The target was an FHA domain-containing protein from unclassified Acidobacteriota, possibly a single domain of it.

Target sequence: MMVECPQCGTADLLDEESFGGRSKLQVECTKCGHLYLARAAVPLEEPAGGAKKPKEIRHTGLTTVVEIRTRLPEGKKVALVVMKGPARGTVLPITKPEVILGRVDADLVIPDTQISGKHCTLEIRDTAAILRDLGSTNGIFVGAEQVKTARLEHLSEFRIGATTLMFTVTDAE

Starting minibinder sequence: SNFHFAPPGMSDEERRKFYKENYEAILEFLEENGLSLGLDIVKKYPPDSEDKLDPMEVVQAIYLQSQ

In silico complex, binder last:
């Protein structure tokens, strides 16, 4: 079936068998890395208006399905490392499966005047995480691109305000 | 240990030169001491990377917190 990224509009092919009997599947865009929910095609019919061709053909590597499950990984330490900004060098341990990042009244407080009070959430999915903007003034950046959501893996970086953070997952030794 | 990843008083240019000249020694120290996070960060930002980020202050902070 064909799916379209809501962030960048890239069309991709998704194997319907990947749904595994589910009606929705979390997928990662092959171009921009945006995580979104794809819905199973109507099982009994093709979309009648299926004239929307992919605007460009991308690599055929489908994003691996990750079951939506919020949890901390066993035997590992999850943290954010401040790579740039006023708090550079700080290690912020993540000990809850979902945390709010912000300047004040947050689970992880980052001393940066360009960060909203409650700026974004980070939801831990075993060794990966989902980052979501909470309607912040300055947004979230991955590289040069502003995003509303992002999937993070070990060593993934993102910026809020003047602060660059690295998501890390290490062995608990 | 007395290893210093980010000696004080250096300019940005001096820190990049120090990092480039000591890169292999930094890797060896991090590996020998089981400092896997620092090792991963240093490997991501080698001295010849286009990013021009030198991770020395971050790795130093991680090291001090681990003691």
């Amino acid at each position: 079936m064909m799916v379209e990224c809501p962030q960048c509009g890239t069309a991709d092919l998704l194997d319907e068998e990947s749904f595994g009997g589910r009606s929705k599947l979390q997928v990662e865009c092959t171009k921009c890395g945006h995580l979104y929910l794809a819905r199973a095609a109507v099982p009994l019919e093709e979309p009648a208006g299926g004239a929307k061709k992919p605007k460009e053909i991308r690599h055929t590597g489908l994003t691996t399905v990750v079951e939506i499950r919020t949890r901390l990984p066993e035997g590992k330490k999850v943290a954010l490392v401040v790579m740039k900004g006023p708090a550079r060098g700080t290690v912020l341990p993540i000990t809850k499966p979902e945390v709010i990042l912000g300047r004040v009244d947050a689970d992880l407080v980052i001393p940066d005047t360009q960060i909203s009070g409650k700026h974004c959430t980070l939801e831990i999915r075993d060794t990966a995480a989902i980052l979501r903007d909470l309607g912040s003034t300055n947004g979230i950046f991955v590289g040069a691109e502003q995003v509303k959501t992002a999937r993070l893996e070990h060593l993934s970086e993102f910026r809020i305000g003047a602060t660059t953070l690295m998501f890390t997952v290490t062995d608990a030794e | 240990s007395n290893f210093h990843f980010a000696p004080p008083g250096m300019s940005d240019e001096e820190r990049r030169k120090f990092y480039k000249e000591n890169y292999e020694a930094i890797l060896e120290f991090l590996e020998e001491n089981g400092l896997s996070l620092g090792l991963d960060i240093v490997k991501k930002y080698p001295p010849d990377s286009e990013d021009k980020l030198d991770p020395m202050e971050v790795v130093q902070a991680i090291y001090l917190q681990s003691q």

All structures and changes in binding described here were predicted by computation, and none was measured.

## Mutant 1

Two replacements were made in the starting binder, the first incumbent: leucine 37 to valine and glutamate 57 to alanine. Leu37 had rested against the target's Thr168 and Thr170, and Glu57 had formed a salt bridge with its Arg88.

The predicted affinity was compromised, and the mutant was discarded. It could not be placed reliably on the target. Valine may have been too short to reach the threonines, and alanine could not pair with arginine, but the two effects were not separated.

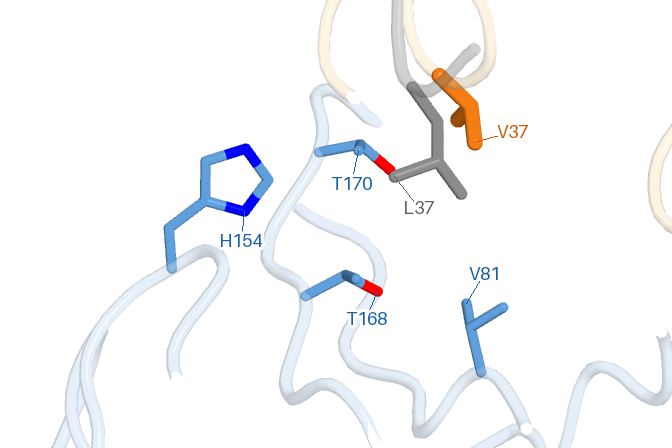
Leucine 37 to valine, overlaid on the incumbent's pose near the target's His154, Thr168 and Thr170, with the old side chain gray, the new one orange and target residues blue. Only one of the repeated predictions is pictured each time, with dashes for its possible hydrogen bonds; some don't hold up in repeat predictions, and the text doesn't count them.

## Mutant 2

The replacements were aspartate 40 to leucine and valine 58 to isoleucine. Asp40 had hydrogen-bonded to the target's His154 and touched Leu155, while Val58 lay against its Met83 and Arg88.

Relative to the incumbent, the pair greatly weakened the predicted association and was dropped. No dependable pose emerged. Leucine may have been a poor neighbor for the polar histidine, or the larger isoleucine may have crowded a snug site.

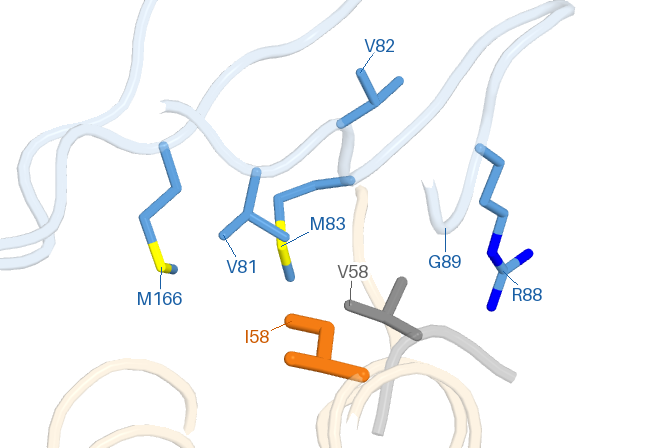
Valine 58 to isoleucine, overlaid on the incumbent's pose near the target's Met83, Arg88 and Gly89.

## Mutant 3

This mutant combined isoleucine 41 to leucine with tyrosine 45 to alanine. Ile41 had contacted the target's Met166, and Tyr45 had leaned on and hydrogen-bonded to its Glu157.

Under these replacements, the computed affinity fell sharply, and the incumbent stayed. The binding geometry was uncertain. Leucine only rearranged a hydrophobic side chain, whereas alanine removed both ring and hydroxyl, making position 45 the likelier cause.

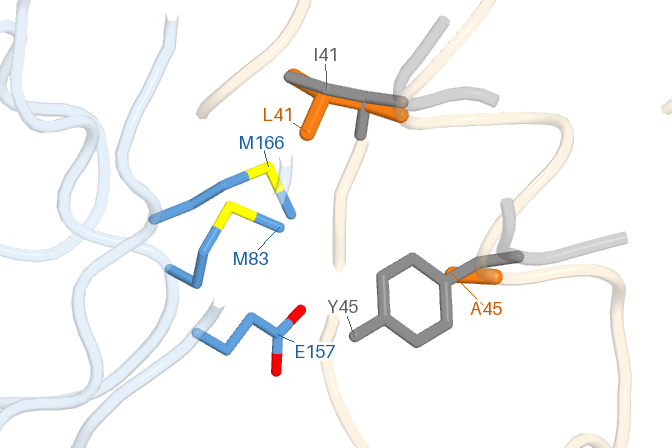
Isoleucine 41 to leucine and tyrosine 45 to alanine, with the target's Met83, Glu157 and Met166.

## Mutant 4

Next came isoleucine 41 to valine and leucine 53 to valine. The original residues had touched the target's Met166 and Lys84, respectively.

The modelled affinity was reduced, so neither was kept. The valines preserved those contacts, Val53 also reached the target's Met83, and the binder's Asp12 paired with Arg88. However, Asp40 lost its hydrogen bond to the target's His154, and Tyr45 no longer leaned on Glu157. The smaller side chains may have disturbed the seating of nearby binder residues.

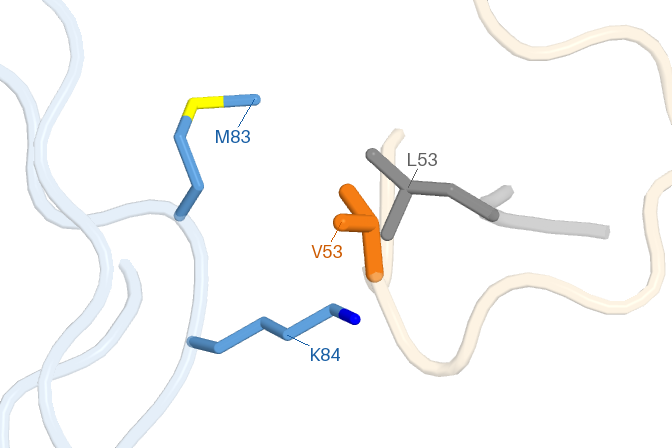
Leucine 53 to valine, beside the target's Met83 and Lys84.

## Mutant 5

The replacements were aspartate 40 to serine and glutamate 57 to valine. These removed the acids that had bonded to the target's His154 and Arg88.

The predicted association was essentially unchanged, and the incumbent was retained. Ser40 still touched the target's Leu155 and Val57 its Arg88, though both polar bonds were gone. The binder's Leu53 gained contact with Met83, while Tyr45 eased away from Glu157. Neither bond appeared indispensable, which suggested that losing them did not alone explain mutants 1 and 2.

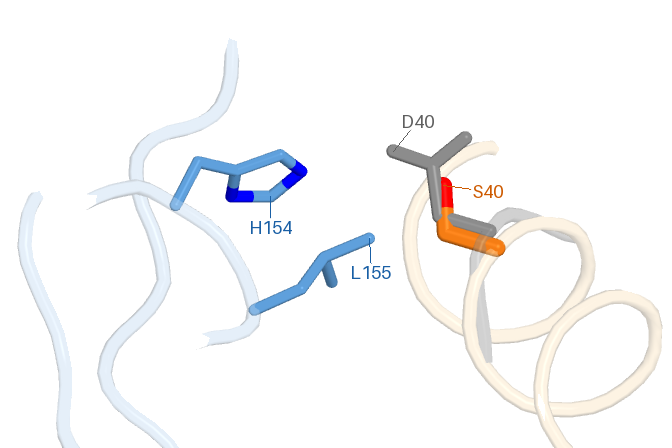
Aspartate 40 to serine, beside the target's His154 and Leu155.

## Mutant 6

This mutant carried leucine 53 to methionine and isoleucine 62 to lysine. Leu53 had lain against the target's Lys84, and Ile62 had only grazed its Val81 and Val91.

The expected affinity moved downward, and both were set aside. Met53 touched the target's Met83 and Lys84, Lys62 brushed Val91, and the binder's Ala61 lost its seat on Gly89. A charge beside the hydrophobic valines may have cost more than the methionine contact supplied.

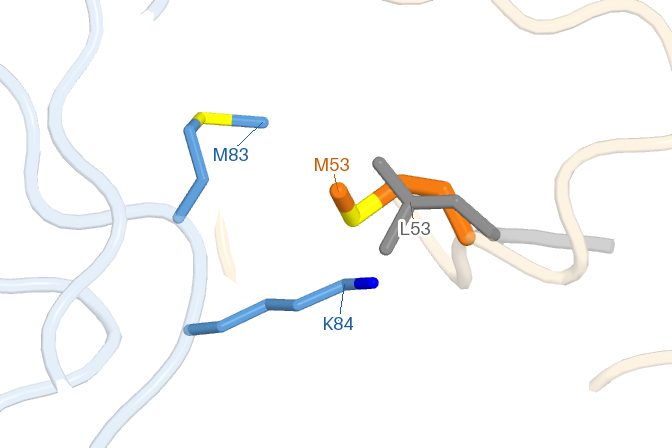
Leucine 53 to methionine, beside the target's Met83 and Lys84.

## Mutant 7

The replacements were tyrosine 19 to phenylalanine, in the binder's first helix, and proline 55 to alanine, in its third. Neither original residue had touched the target consistently.

The predicted affinity was greatly improved, and this mutant became the incumbent. Phe19 made no steady contact, and Ala55 merely grazed the target's Met83. The binder's Lys44 now lay against the target's Glu157 and Met166, while Tyr45 stopped leaning on Glu157 but kept its hydrogen bond. The salt bridge to the target's Arg88 passed from Glu57 to Asp54. The benefit was probably indirect, through a change in the binder's helices or their packing, and could not be assigned to either replacement.

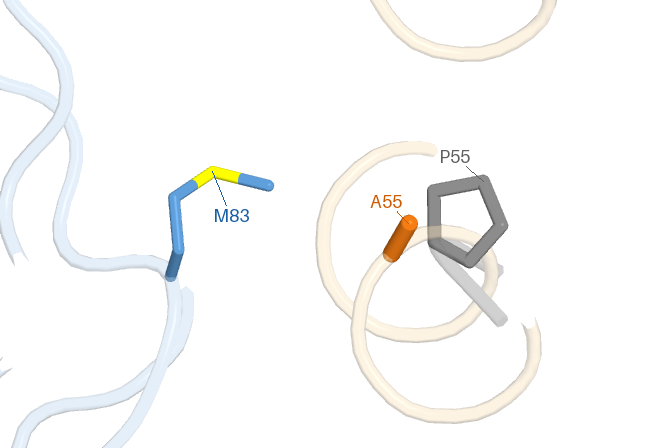
Proline 55 to alanine, beside the target's Met83.

## Mutant 8

The new incumbent received aspartate 40 to histidine and glutamine 65 to lysine. Asp40 had bonded to the target's His154 and touched Leu155, and Gln65 had hydrogen-bonded to the backbone of its Gly89.

The pair weakened the modelled association and was not adopted. His40 still bonded to His154, but Lys65 lost the backbone bond and only skimmed the target's Arg88 and Thr90. The binder's Leu37 and Ile41 gained contacts with target valines, while Lys44, Tyr45 and Asp51 lost interactions with Glu157, Met83 and Lys84, respectively. Bringing a positive charge near Arg88 may have contributed.

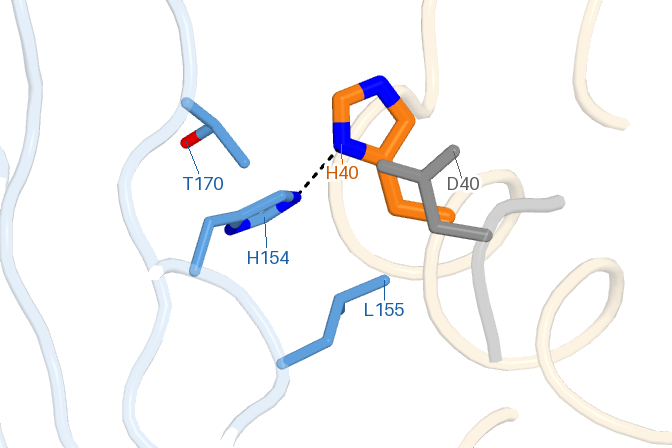
Aspartate 40 to histidine, with the target's His154, Leu155 and Thr170.

## Mutant 9

The replacements were aspartate 51 to asparagine and alanine 55 to tyrosine. Asp51, in a binder loop, had formed a salt bridge with the target's Lys84, and Ala55 had lightly touched its Met83.

The computed affinity declined, and the incumbent stood. Asn51 made no lasting contact, while Tyr55 pressed against Met83 and Lys84. The binder shifted: Glu57 paired with the target's Arg88 again, but Lys44 lost its packing against Glu157 and Met166, and Tyr45 left Met83. The bulky ring may have displaced a binder no longer tethered by Asp51.

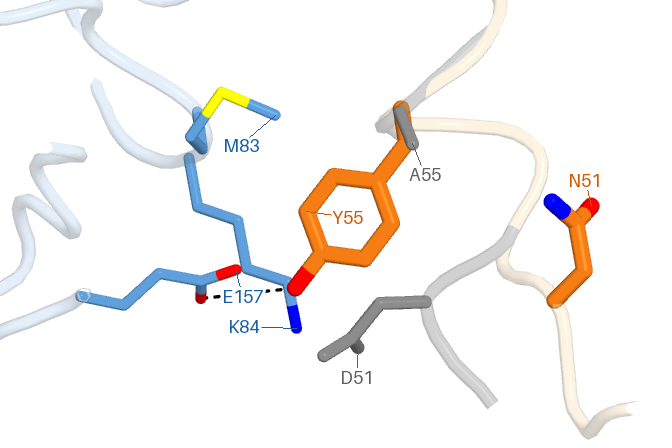
Alanine 55 to tyrosine and aspartate 51 to asparagine, with the target's Met83, Lys84 and Glu157.

## Mutant 10

This mutant paired aspartate 51 to leucine with isoleucine 62 to histidine. Asp51 had been the partner of the target's Lys84, and Ile62 had sat at the edge of its Val81 and Val91.

The predicted affinity was severely compromised, and the mutant was discarded. His62 settled against Val91, but Leu51 found no steady partner. Together with mutant 9, this suggested that Lys84 favored a negative charge opposite it, although the polar histidine could also have been costly.

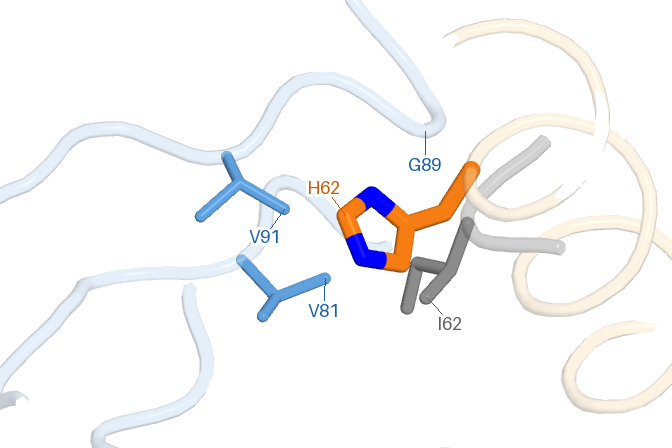
Isoleucine 62 to histidine, with the target's Val81, Gly89 and Val91.

## Mutant 11

The replacements were lysine 44 to valine and alanine 61 to threonine. Lys44 had hydrogen-bonded to the backbone of the target's Leu155 and stretched across Leu155, Glu157 and Met166. Ala61 had just reached its Gly89.

Relative to the incumbent, the expected association was much weaker, and neither was kept. The complex could not be modelled with confidence. Valine lacked both the reach and the hydrogen-bond donor of lysine, and threonine may have been too large beside Gly89.

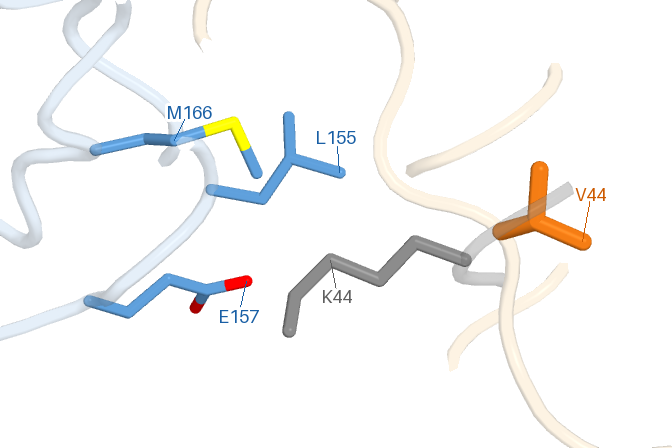
Lysine 44 to valine, overlaid on the incumbent's pose near the target's Leu155, Glu157 and Met166.

## Mutant 12

Next came isoleucine 41 to methionine and lysine 44 to histidine. Both original residues had touched the target's Met166, and Lys44 had also engaged its Glu157 and the Leu155 backbone.

The predicted affinity hardly moved, so the incumbent remained. His44 preserved the backbone bond, Met41 contacted the target's Met83, and the binder's Tyr45 traded Met83 for Glu157 and Met166. Ile62 gained contact with the target's Val91, while Asp54 and Glu57 loosened their hold on Arg88. The contrast with valine suggested that hydrogen bonding at position 44 mattered more than lysine itself.

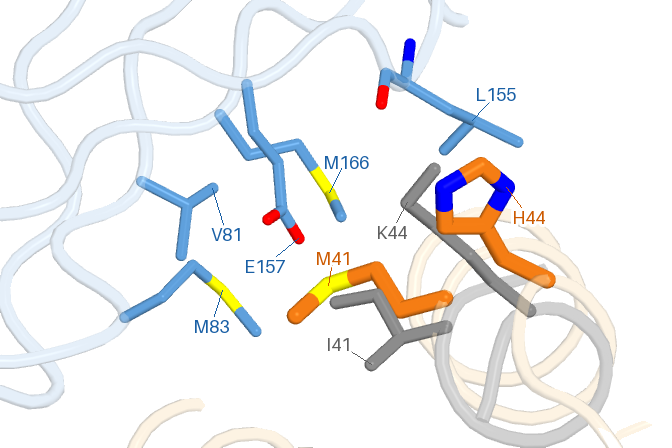
Lysine 44 to histidine and isoleucine 41 to methionine, with the target's Met83, Leu155, Glu157 and Met166.

## Mutant 13

The replacements were tyrosine 45 to lysine and glutamate 57 to aspartate. Tyr45 had touched the target's Met83 and hydrogen-bonded to Glu157, and Glu57 had rested on its Arg88.

The modelled affinity was greatly reduced, and the pair was dropped. Asp57 formed a salt bridge with Arg88, but Lys45 made no steady contact. The binder moved, and Lys44 lost its backbone bond and its packing against the target's Glu157 and Met166. A charge complementary to Glu157 was apparently no substitute for tyrosine.

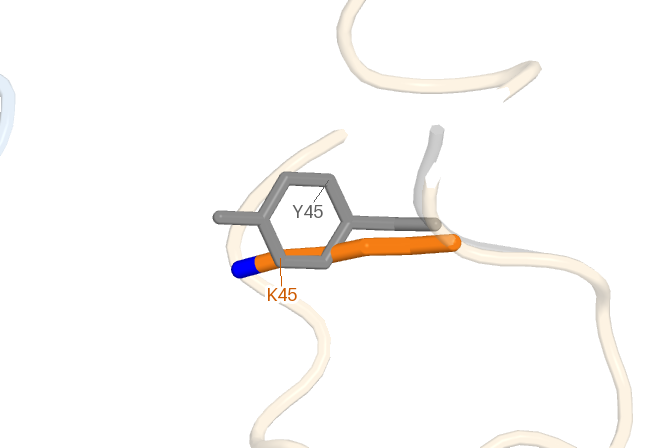
Tyrosine 45 to lysine, with the incumbent overlaid on the new pose and no target residue near enough to draw.

## Mutant 14

This mutant combined isoleucine 41 to tyrosine with tyrosine 45 to histidine. Ile41 had lain against the target's Met166, and Tyr45 had spanned its Met83 and Glu157.

The predicted association was far weaker, and the incumbent was retained. No trustworthy pose was obtained. Tyrosine may have overfilled position 41, and histidine may have been too short to reproduce the contacts of Tyr45.

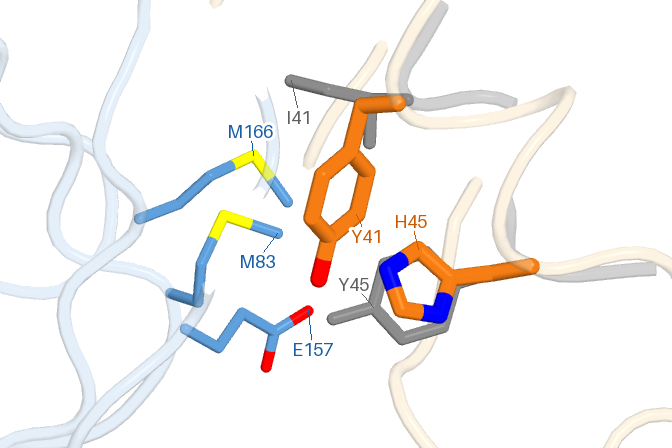
Isoleucine 41 to tyrosine and tyrosine 45 to histidine, overlaid on the incumbent's pose near the target's Met83, Glu157 and Met166.

## Mutant 15

The replacements were alanine 6 to glutamate and isoleucine 62 to leucine. Ala6, in a binder loop, had no steady contact with the target, and Ile62 had grazed its Val81 and Val91.

The computed affinity moved upward, and this mutant became the incumbent. Glu6 found no regular partner and Leu62 only brushed Val91, so the contacts did not explain the gain. Leucine kept the site hydrophobic, unlike lysine or histidine, and generally suits a helix better than isoleucine, but its effect was not isolated.

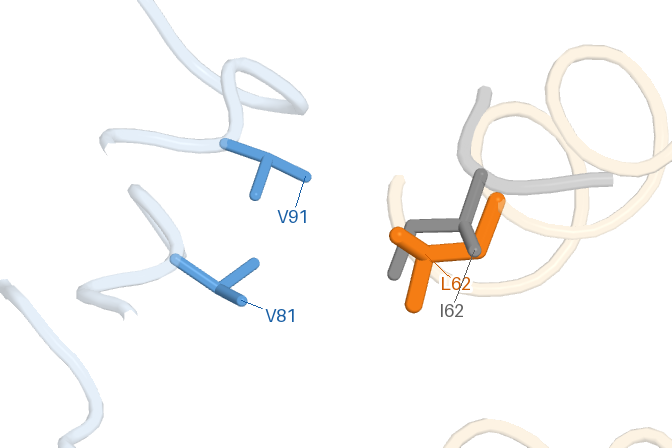
Isoleucine 62 to leucine, beside the target's Val81 and Val91.

## Mutant 16

The new incumbent received serine 1 to methionine, at its amino terminus, and leucine 27 to lysine, in its first helix. Neither position had consistently touched the target.

The predicted affinity was about the same, and the replacements were not carried forward. Neither new residue engaged the target, although the binder's Ile41 gained contact with Met83. Both sites probably lay too far from the interface to matter much.

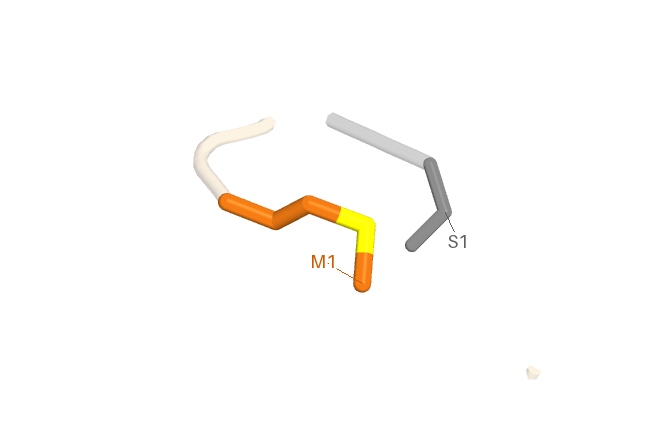
Serine 1 to methionine, with the incumbent overlaid on the new pose and no target residue near enough to draw.

## Mutant 17

The replacements were tyrosine 45 to phenylalanine and aspartate 54 to leucine. Tyr45 had touched the target's Met83 and hydrogen-bonded to Glu157. Asp54 had lain against its Lys84 and Arg88, forming a salt bridge with the latter.

The pair greatly weakened the expected association, and the incumbent stayed. Phe45 nestled against Met83, Glu157 and Met166, and Leu54 still touched Lys84 and Arg88, but both polar bonds were lost, as was the salt bridge from the binder's Lys44 to Glu157. Glu57 exchanged packing against Arg88 for a salt bridge, and Val58 reached the target's Gly89. Added hydrophobic contact apparently could not replace the polar partners of these charged residues.

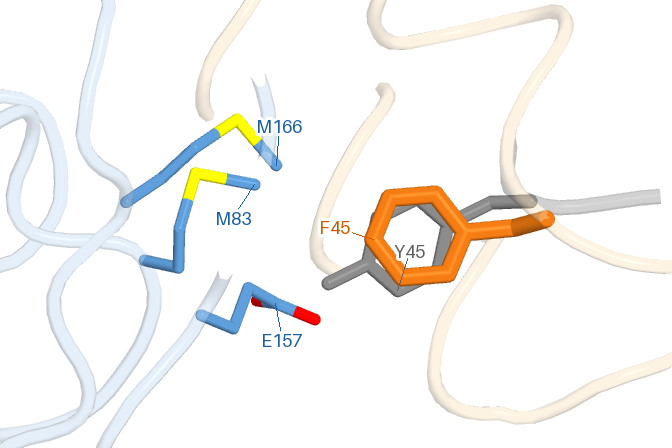
Tyrosine 45 to phenylalanine, with the target's Met83, Glu157 and Met166.

## What the predictions favored

The best design was mutant 15, which carried alanine 6 to glutamate, tyrosine 19 to phenylalanine, proline 55 to alanine and isoleucine 62 to leucine. Its interface was modelled with confidence, and its predicted binding was far stronger than that of the starting design.

Final sequence: SNFHFEPPGMSDEERRKFFKENYEAILEFLEENGLSLGLDIVKKYPPDSEDKLDAMEVVQALYLQSQ

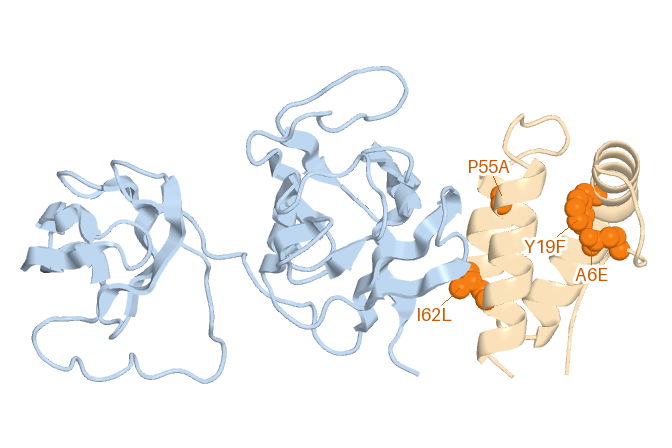
The final complex, with the target pale blue, the binder pale orange and the side chains that differ from the start as orange spheres.

The predictions favored a binder that covered the target's strands with moderately sized hydrophobic side chains: Leu37 against Thr168 and Thr170, Ile41 against Met166, and Val58 against Met83 and Arg88. Around these, they favored matched polar groups. The binder's Lys44 bonded to the Leu155 backbone and Glu157, though histidine was tolerated alongside Met41. Tyr45 offered a ring to Met83 and a hydroxyl to Glu157, and every mutant that replaced it fared far worse. The acids Asp51 and Asp54 met the target's Lys84 and Arg88, and Gln65 bonded to its Gly89 backbone. The binder's Asp40 and Glu57 appeared more negotiable.

Since replacements always came in pairs, each preference remained an inference. The predictions argued against removing the acids at binder positions 51 and 54, placing large rings at 41 or 55, losing hydrogen bonding at 44 or 45, and putting polar residues at 62. They favored preserving the main contacts while adjusting positions at the rim of the interface or outside it.